The antibody covered a surface of a Bacillota nucleotidyltransferase made of helices and an adjoining loop, with exposed hydrophobic and aromatic side chains bordered by charged ones. Every structure and every effect on binding described here came from computational prediction, not from a laboratory test.

Target sequence: MTKKYIMFLEDILKCIDKIEEYTKGMDFEKFRNNQLVIDAVIRNLEVIGEASKYVPDEIRESYPSVPWKSMIGLRNILIHEYFGIDEEIVWEIVSSDLKKIKPVIEEIIRNS

Starting antibody Fv: VH: EVQLQESGPSLVKPSQTLSLTCSVTGDSVSRHPWSWIRKFPGNKLEYMGYISKNGKTYYHPSLKSRISITRDTSKNQHYLQLSSVTTEDTATYYCANGLLAYWGEGTLVTVSA VL: DIVLTQSPATLSVTPGDSVSLSCRASQSVDVLLHWYQQKSHESPRLLIKYLSMLASGIPSRFSGSGSGTDFTLSINSVETEDFGMYFCQQKDSPPVTFGGGTKLEIK

Numbering runs sequentially along each chain rather than following an antibody scheme. Binder residues carry the prefix VH or VL, and residues without one belong to the target.

In the starting model, VL lay across the helical stretch from Lys69 to Ile77 and reached Glu92 and Asp97. Both chains met the loop bearing His80, Tyr82 and Phe83, while VH formed salt bridges with Glu29, Arg32 and Glu87. This design served as the current lead until a variant surpassed it.

The first trial, VL D30E + VL S52Y, was predicted to impair binding severely. VL Asp30 in CDR-L1 had hydrogen-bonded to Asn76, and VL Ser52 in CDR-L2 had bonded to Ser70 through both backbone and side chain. The variant could not be placed reliably on the target, so its contacts were unknown. A tyrosine may have been too large for such a close approach, but the longer acid could also have been responsible.

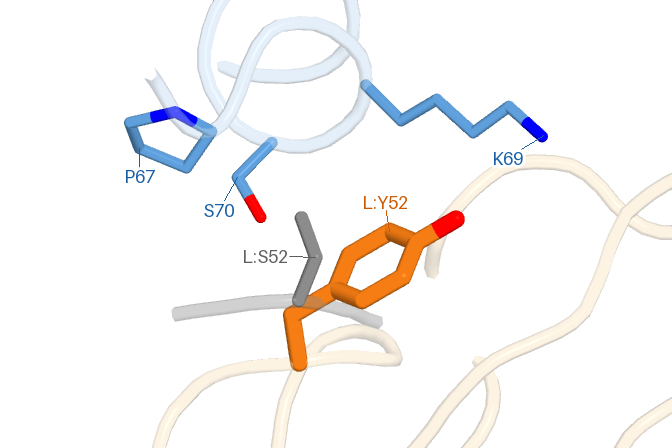
VL S52Y near Pro67, Lys69 and Ser70, with the old side chain in gray, the new one in orange and target residues in blue. Here and below, any dashes link polar atoms that lie close in one sampled model; the text counts only contacts that most of the models share.

VH D27N + VL V31H was also predicted to destabilize the complex greatly. VH Asp27 in CDR-H1 had formed a salt bridge with Arg32, and VL Val31 had rested against Gly73 and Ile77. Again no dependable binding geometry emerged. Asparagine lacks the charge for that bridge, and histidine is larger and more polar than valine, so either mutation might have mattered.

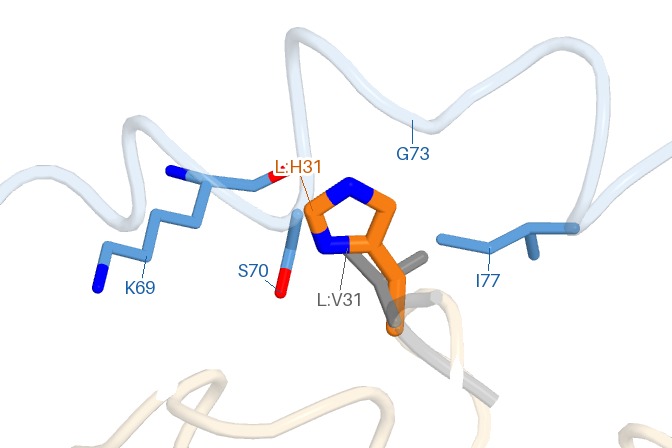
VL V31H with Lys69, Ser70, Gly73 and Ile77.

With VH P33D + VL S56Q, predicted binding was essentially unchanged. VH Pro33 had leaned on Ile85, whereas the aspartate found no lasting partner. At the edge of the interface, VL position 56 exchanged a glancing contact with Glu92 for one with Ser96. Neither original contact appeared essential, and the current lead was retained.

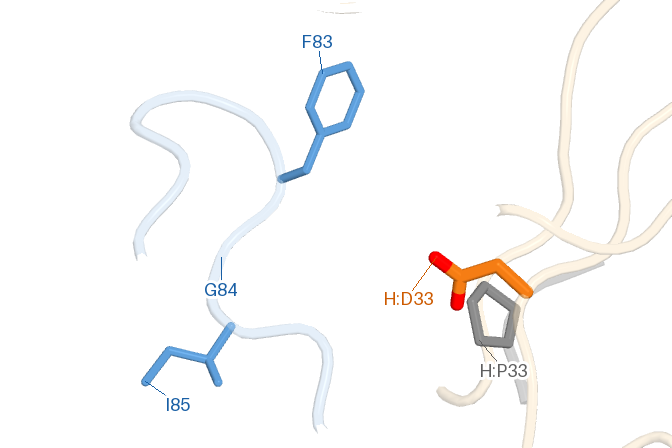
VH P33D beside Phe83, Gly84 and Ile85.

VH A101R + VL K91Q was predicted to improve binding. In CDR-H3, VH Ala101 had made no consistent contact, while the arginine just reached Glu88 and Glu92. In CDR-L3, VL Lys91 had lain against Phe83, and the glutamine settled against His80 instead. VH Leu99 now met Phe83, and VL Lys49 gained contact with Ile89. Placing a positive charge near acids and removing one from beside an aromatic ring were both plausible benefits. The two mutations were carried forward together in the current lead.

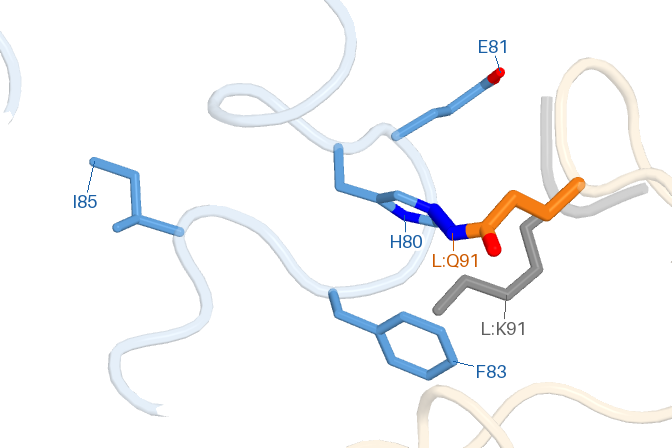
VL K91Q among His80, Glu81, Phe83 and Ile85.

The next trial, VL L32R + VL Y50F, was predicted to impair binding. VL Leu32 had covered Ile77, but the arginine turned to Asn76 and His80 and hydrogen-bonded to the backbone of Asn76 and Ile79. VL Phe50 preserved the tyrosine's contacts with Ser70, Ile77 and Ile89. Elsewhere, VH Tyr50 lost its bond to the Tyr82 backbone. The new polar contacts may have been poor compensation for less hydrophobic cover on Ile77.

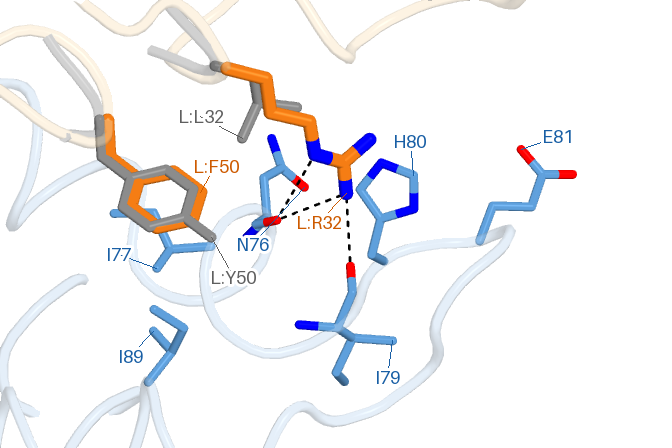
VL Y50F + VL L32R with Asn76, Ile77, Ile79, His80 and Ile89.

A large predicted destabilization of the complex followed from VH Y102N + VL D30E. VH Tyr102 had both lain against Glu88 and hydrogen-bonded to it, and the shorter asparagine kept neither interaction. VL Glu30 still bonded to Asn76. The missing tyrosine was the more visible loss, although VL D30E had now appeared in two poor variants and could not be assumed harmless.

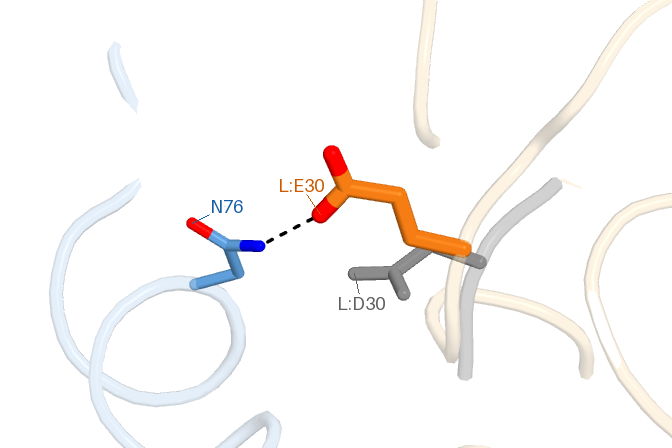
VL D30E next to Asn76.

VL D30N + VL S52N was predicted to impair binding sharply. VL Asn30 retained a hydrogen bond to Asn76. VL Asn52 bonded to Ser70 and pressed against Pro67, but lacked the backbone hydrogen bond that serine had made. Such modest contact changes did not fully explain the result. Extra bulk may have displaced the CDR-L2 backbone, or the charge of VL Asp30 may have mattered.

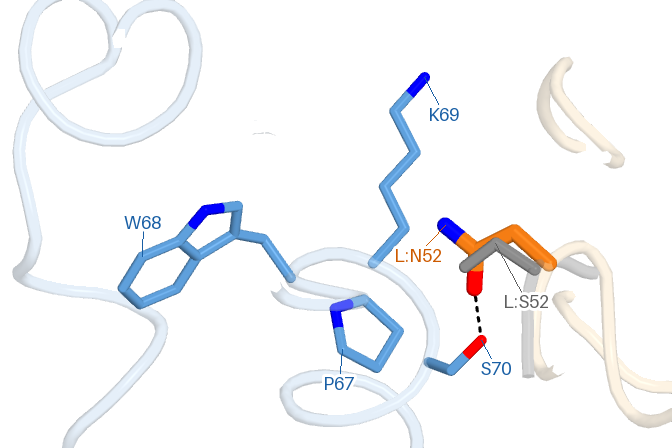
VL S52N near Pro67, Trp68, Lys69 and Ser70.

For VH L99I + VH R101I, the prediction was a less stable complex. VH Leu99 had contacted Phe83 and Asp86, while isoleucine kept Asp86 and traded Phe83 for Ile89. VH Ile101 only grazed Glu92 and offered no complementary charge. Branching nearer the backbone perhaps kept VH Ile99 from reaching the aromatic ring, though the loss of the arginine could equally have contributed.

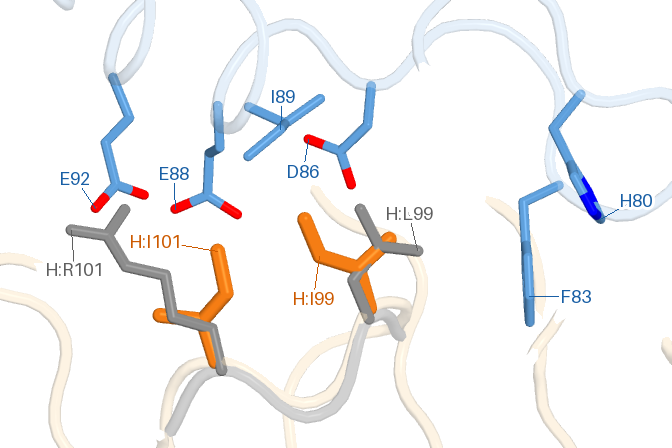
VH L99I + VH R101I with His80, Phe83, Asp86, Glu88, Ile89 and Glu92.

VH H32W + VL L54F was predicted to destabilize the complex considerably. VH Trp32 kept the histidine's contact with Glu88 and added Phe28, while VL position 54 remained marginal to Asp97. VH Asn97 gained a bond to Glu88, but VH Leu99 left Phe83 and VL Lys49 left Ile89. The large indole may have gained local contact at the expense of the fit elsewhere.

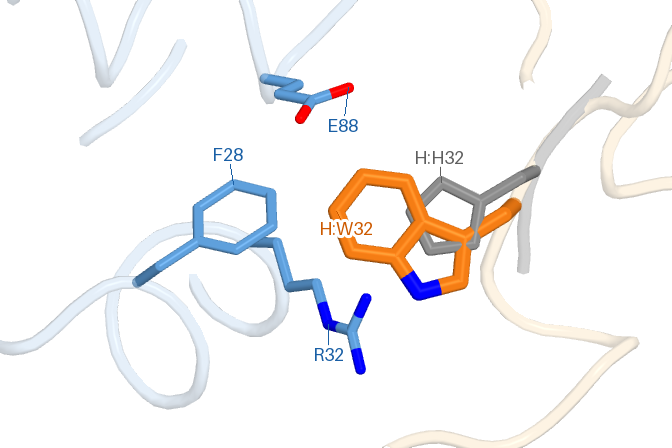
VH H32W with Phe28, Arg32 and Glu88.

VL S52G + VL P94L was predicted to stabilize the complex. VL Gly52 gave up the side-chain hydrogen bond to Ser70 but kept the backbone one, and VL Leu94 lay against Tyr82 as proline had. Glycine may have let CDR-L2 sit more comfortably against the helix, consistent with the poor results for tyrosine and asparagine there. Leucine may also have covered Tyr82 better, and the trial could not separate these effects. Both mutations joined the current lead.

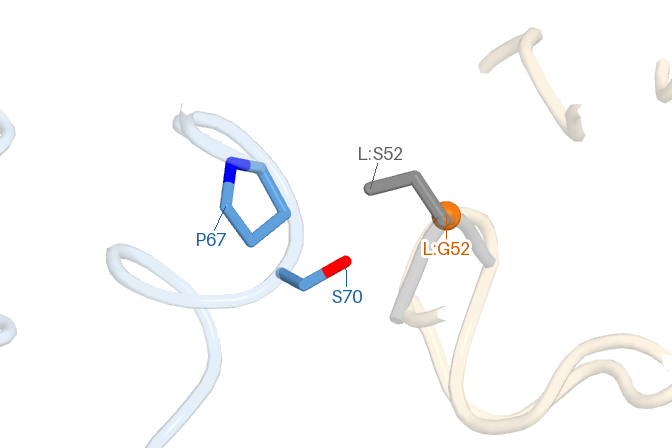
VL S52G beside Pro67 and Ser70.

VL L32F + VL L51I was predicted to impair binding. Like arginine before it, VL Phe32 contacted Asn76 rather than Ile77. VL Leu51 had rested on Lys69, whereas isoleucine only skimmed Lys69 and Ser70. The backbone bond from framework residue VL Gly66 to Lys69 disappeared, although VL Ser67 gained a contact there. Both side chains remained hydrophobic, which suggested that shape mattered at this helix.

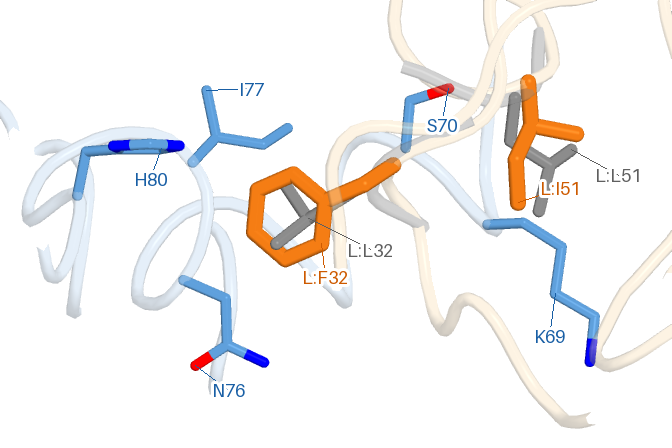
VL L32F + VL L51I with Lys69, Ser70, Asn76, Ile77 and His80.

Combining VH D27P + VL L51F was predicted to impair binding greatly. Proline abolished the salt bridge to Arg32, leaving VH Lys53 close to that like charge. VL Phe51 contacted both Lys69 and Ser70, yet VH Pro33 and VH Leu99 lost Phe83, and the latter also lost His80. These distant changes suggested that the binder had shifted, loosening its hold on the aromatic loop.

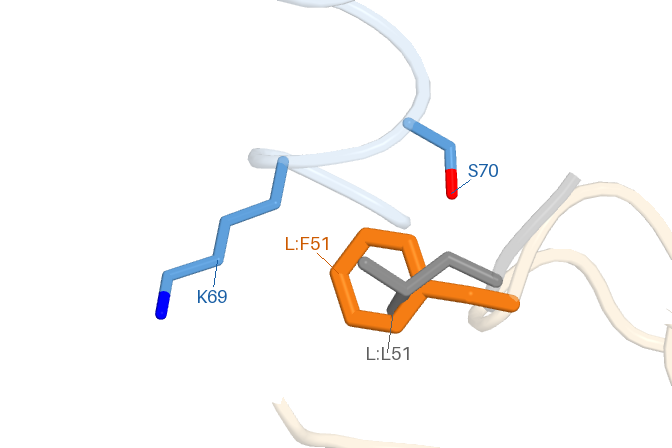
VL L51F against Lys69 and Ser70.

The complex was predicted to be destabilized by VH Y50L + VL V96L. VH Tyr50 in CDR-H2 had contacted Tyr82 and Phe83 and hydrogen-bonded to the Tyr82 backbone. Leucine, with neither ring nor hydroxyl, retained only Phe83. VL Leu96 lost the valine's faint contact with Tyr82. The weaker grip on Tyr82 was a likely cause.

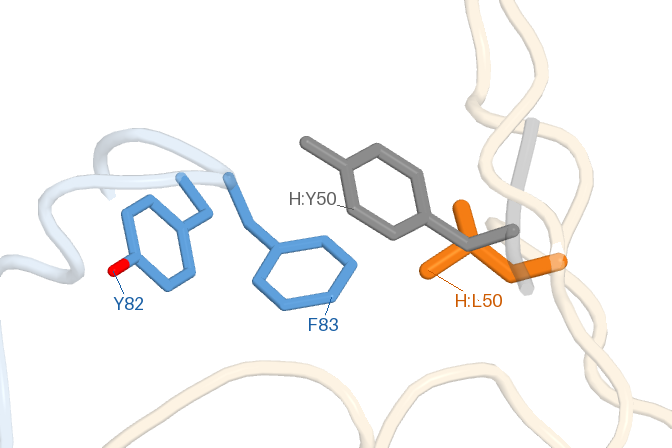
VH Y50L with Tyr82 and Phe83.

VL K49R + VL L51W was predicted to destabilize the complex severely. At framework position 49, the arginine preserved the lysine's salt bridges to Glu92 and Asp97. VL Trp51 left Lys69 for Ser70 and Ile93, adding a backbone bond to Ser70. Meanwhile, VH Arg31 lost its bridge to Glu29, VH His32 no longer lay against Glu88, and VH Leu99 left His80. Accommodating the tryptophan may have moved the whole Fv.

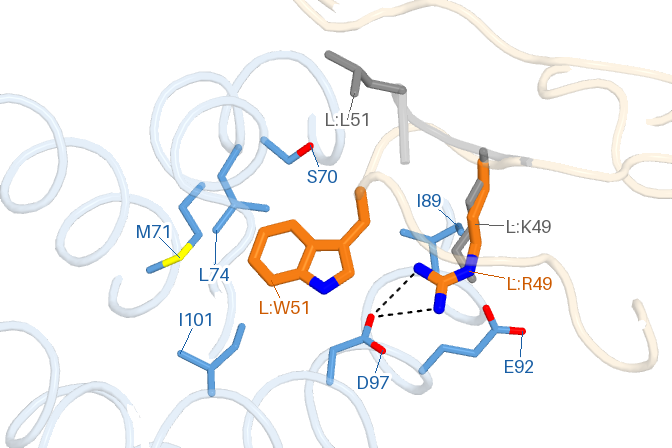
VL L51W + VL K49R with Ser70, Met71, Leu74, Ile89, Glu92 and Asp97, with the old binder superimposed on the new pose.

VH L99M + VL V31H was predicted to impair binding heavily. VH Met99 kept Phe83 and Asp86 but lost His80. VL His31 stayed on Gly73 and bonded to the Lys69 backbone, giving up Ile77. New contacts appeared elsewhere, but the bridge from VH Arg31 to Glu29 broke. Both variants containing VL His31 had fared badly, hinting that this site suited a compact nonpolar residue.

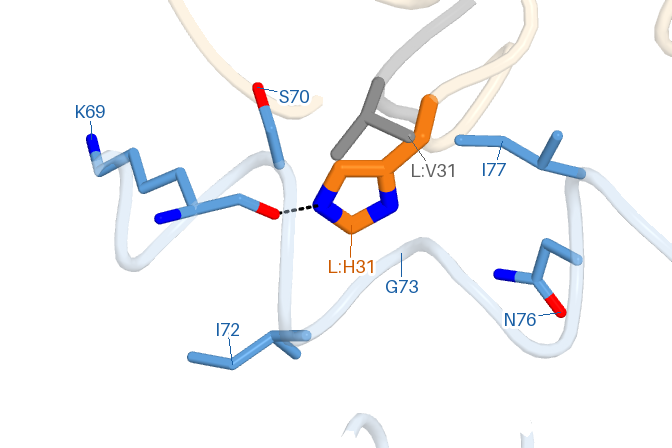
VL V31H with Lys69, Ser70, Gly73, Asn76 and Ile77.

With VL K49Y + VL L51E, binding was predicted to be impaired. VL Tyr49 retained Ile89 but replaced the salt bridges to Glu92 and Asp97 with a hydrogen bond to Asp97. VL Glu51 bonded to Ser70 instead of pairing with Lys69, and VL Gly66 lost its bond to that lysine. Neutral hydrogen bonding probably served the acidic patch less well than a positive charge.

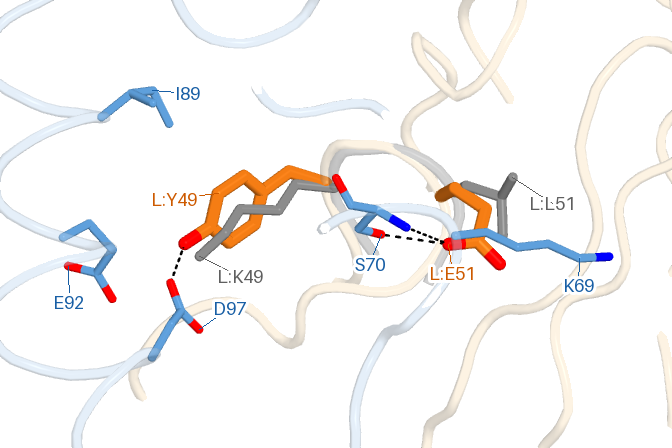
VL K49Y + VL L51E with Lys69, Ser70, Ile89, Glu92 and Asp97.

VH H32S + VL Q91K was predicted to destabilize the complex. VH His32 had hydrogen-bonded to Glu88, whereas serine merely brushed Arg32. VL Gln91 had bonded to His80 and Tyr82 in the current lead. The restored lysine returned to Phe83, and VH Pro33 and VH Leu99 lost that ring. This supported the idea that glutamine left Phe83 available to VH, although the serine prevented a clean comparison.

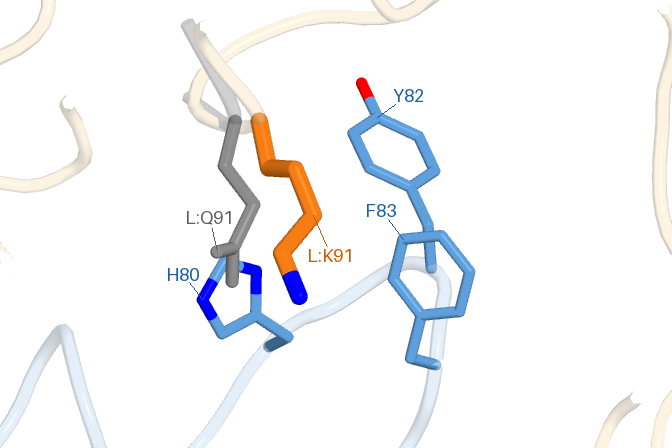
VL Q91K with His80, Tyr82 and Phe83.

VH H32Q + VH Y50E was predicted to impair binding. VH Gln32 only grazed Arg32 and Glu88, losing the histidine's hydrogen bond. VH Glu50, like leucine earlier, kept Phe83 but not Tyr82, although VH Tyr58 gained contact with that residue. The bridge to Glu29 was also lost. Neither flexible polar side chain seemed to reproduce the fit of the ring it replaced.

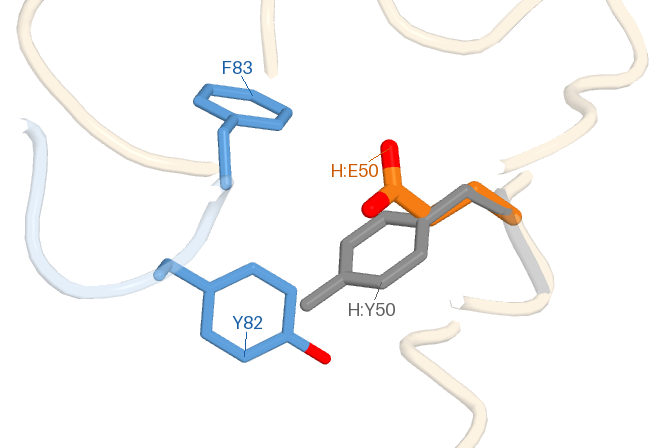
VH Y50E with Tyr82 and Phe83.

The best design overall carried VH A101R + VL S52G + VL K91Q + VL P94L. It was predicted to bind far better than the starting antibody, and its interface was modelled with confidence, including a salt bridge from VH Arg101 to Glu92.

Final antibody Fv: VH: EVQLQESGPSLVKPSQTLSLTCSVTGDSVSRHPWSWIRKFPGNKLEYMGYISKNGKTYYHPSLKSRISITRDTSKNQHYLQLSSVTTEDTATYYCANGLLRYWGEGTLVTVSA VL: DIVLTQSPATLSVTPGDSVSLSCRASQSVDVLLHWYQQKSHESPRLLIKYLGMLASGIPSRFSGSGSGTDFTLSINSVETEDFGMYFCQQQDSLPVTFGGGTKLEIK

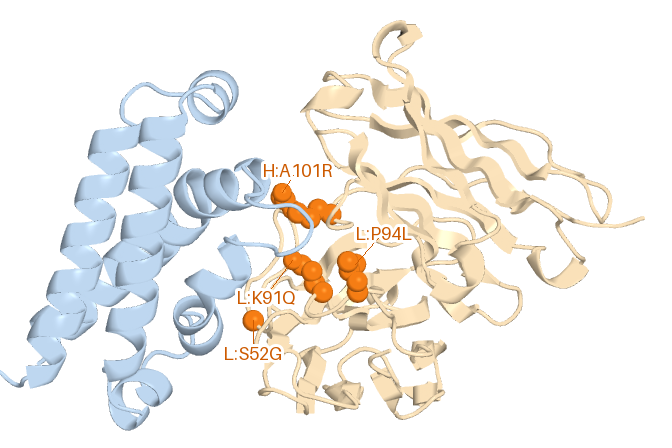
The final complex, with the target in pale blue, the binder in pale orange and side chains that differ from the start as orange spheres.

Because mutations came in pairs, the preferences at single positions remained inferences. On the loop from His80 to Phe83, the predictions favored hydrophobic and aromatic cover from VH Leu99, VH Tyr50 and VL Leu94, with neutral hydrogen bonding from VL Gln91. Along the helix from Lys69 to Ile77, they favored a close fit from VL Val31, VL Leu32 and VL Leu51, a minimal residue at VL position 52, and VL Asp30 facing Asn76. Around this core they favored complementary charges: VL Lys49 and VH Arg101 at the Glu92 and Asp97 patch, VH Arg31 at Glu29, and VH Asp27 at Arg32. Glu88 was best served by rings able to hydrogen-bond, VH His32 and VH Tyr102. The changes to avoid were added bulk at VL positions 31, 32, 51 and 52 or VH position 32, removal of those charge pairs, and new local contacts gained at the cost of cover on Ile77 or Phe83.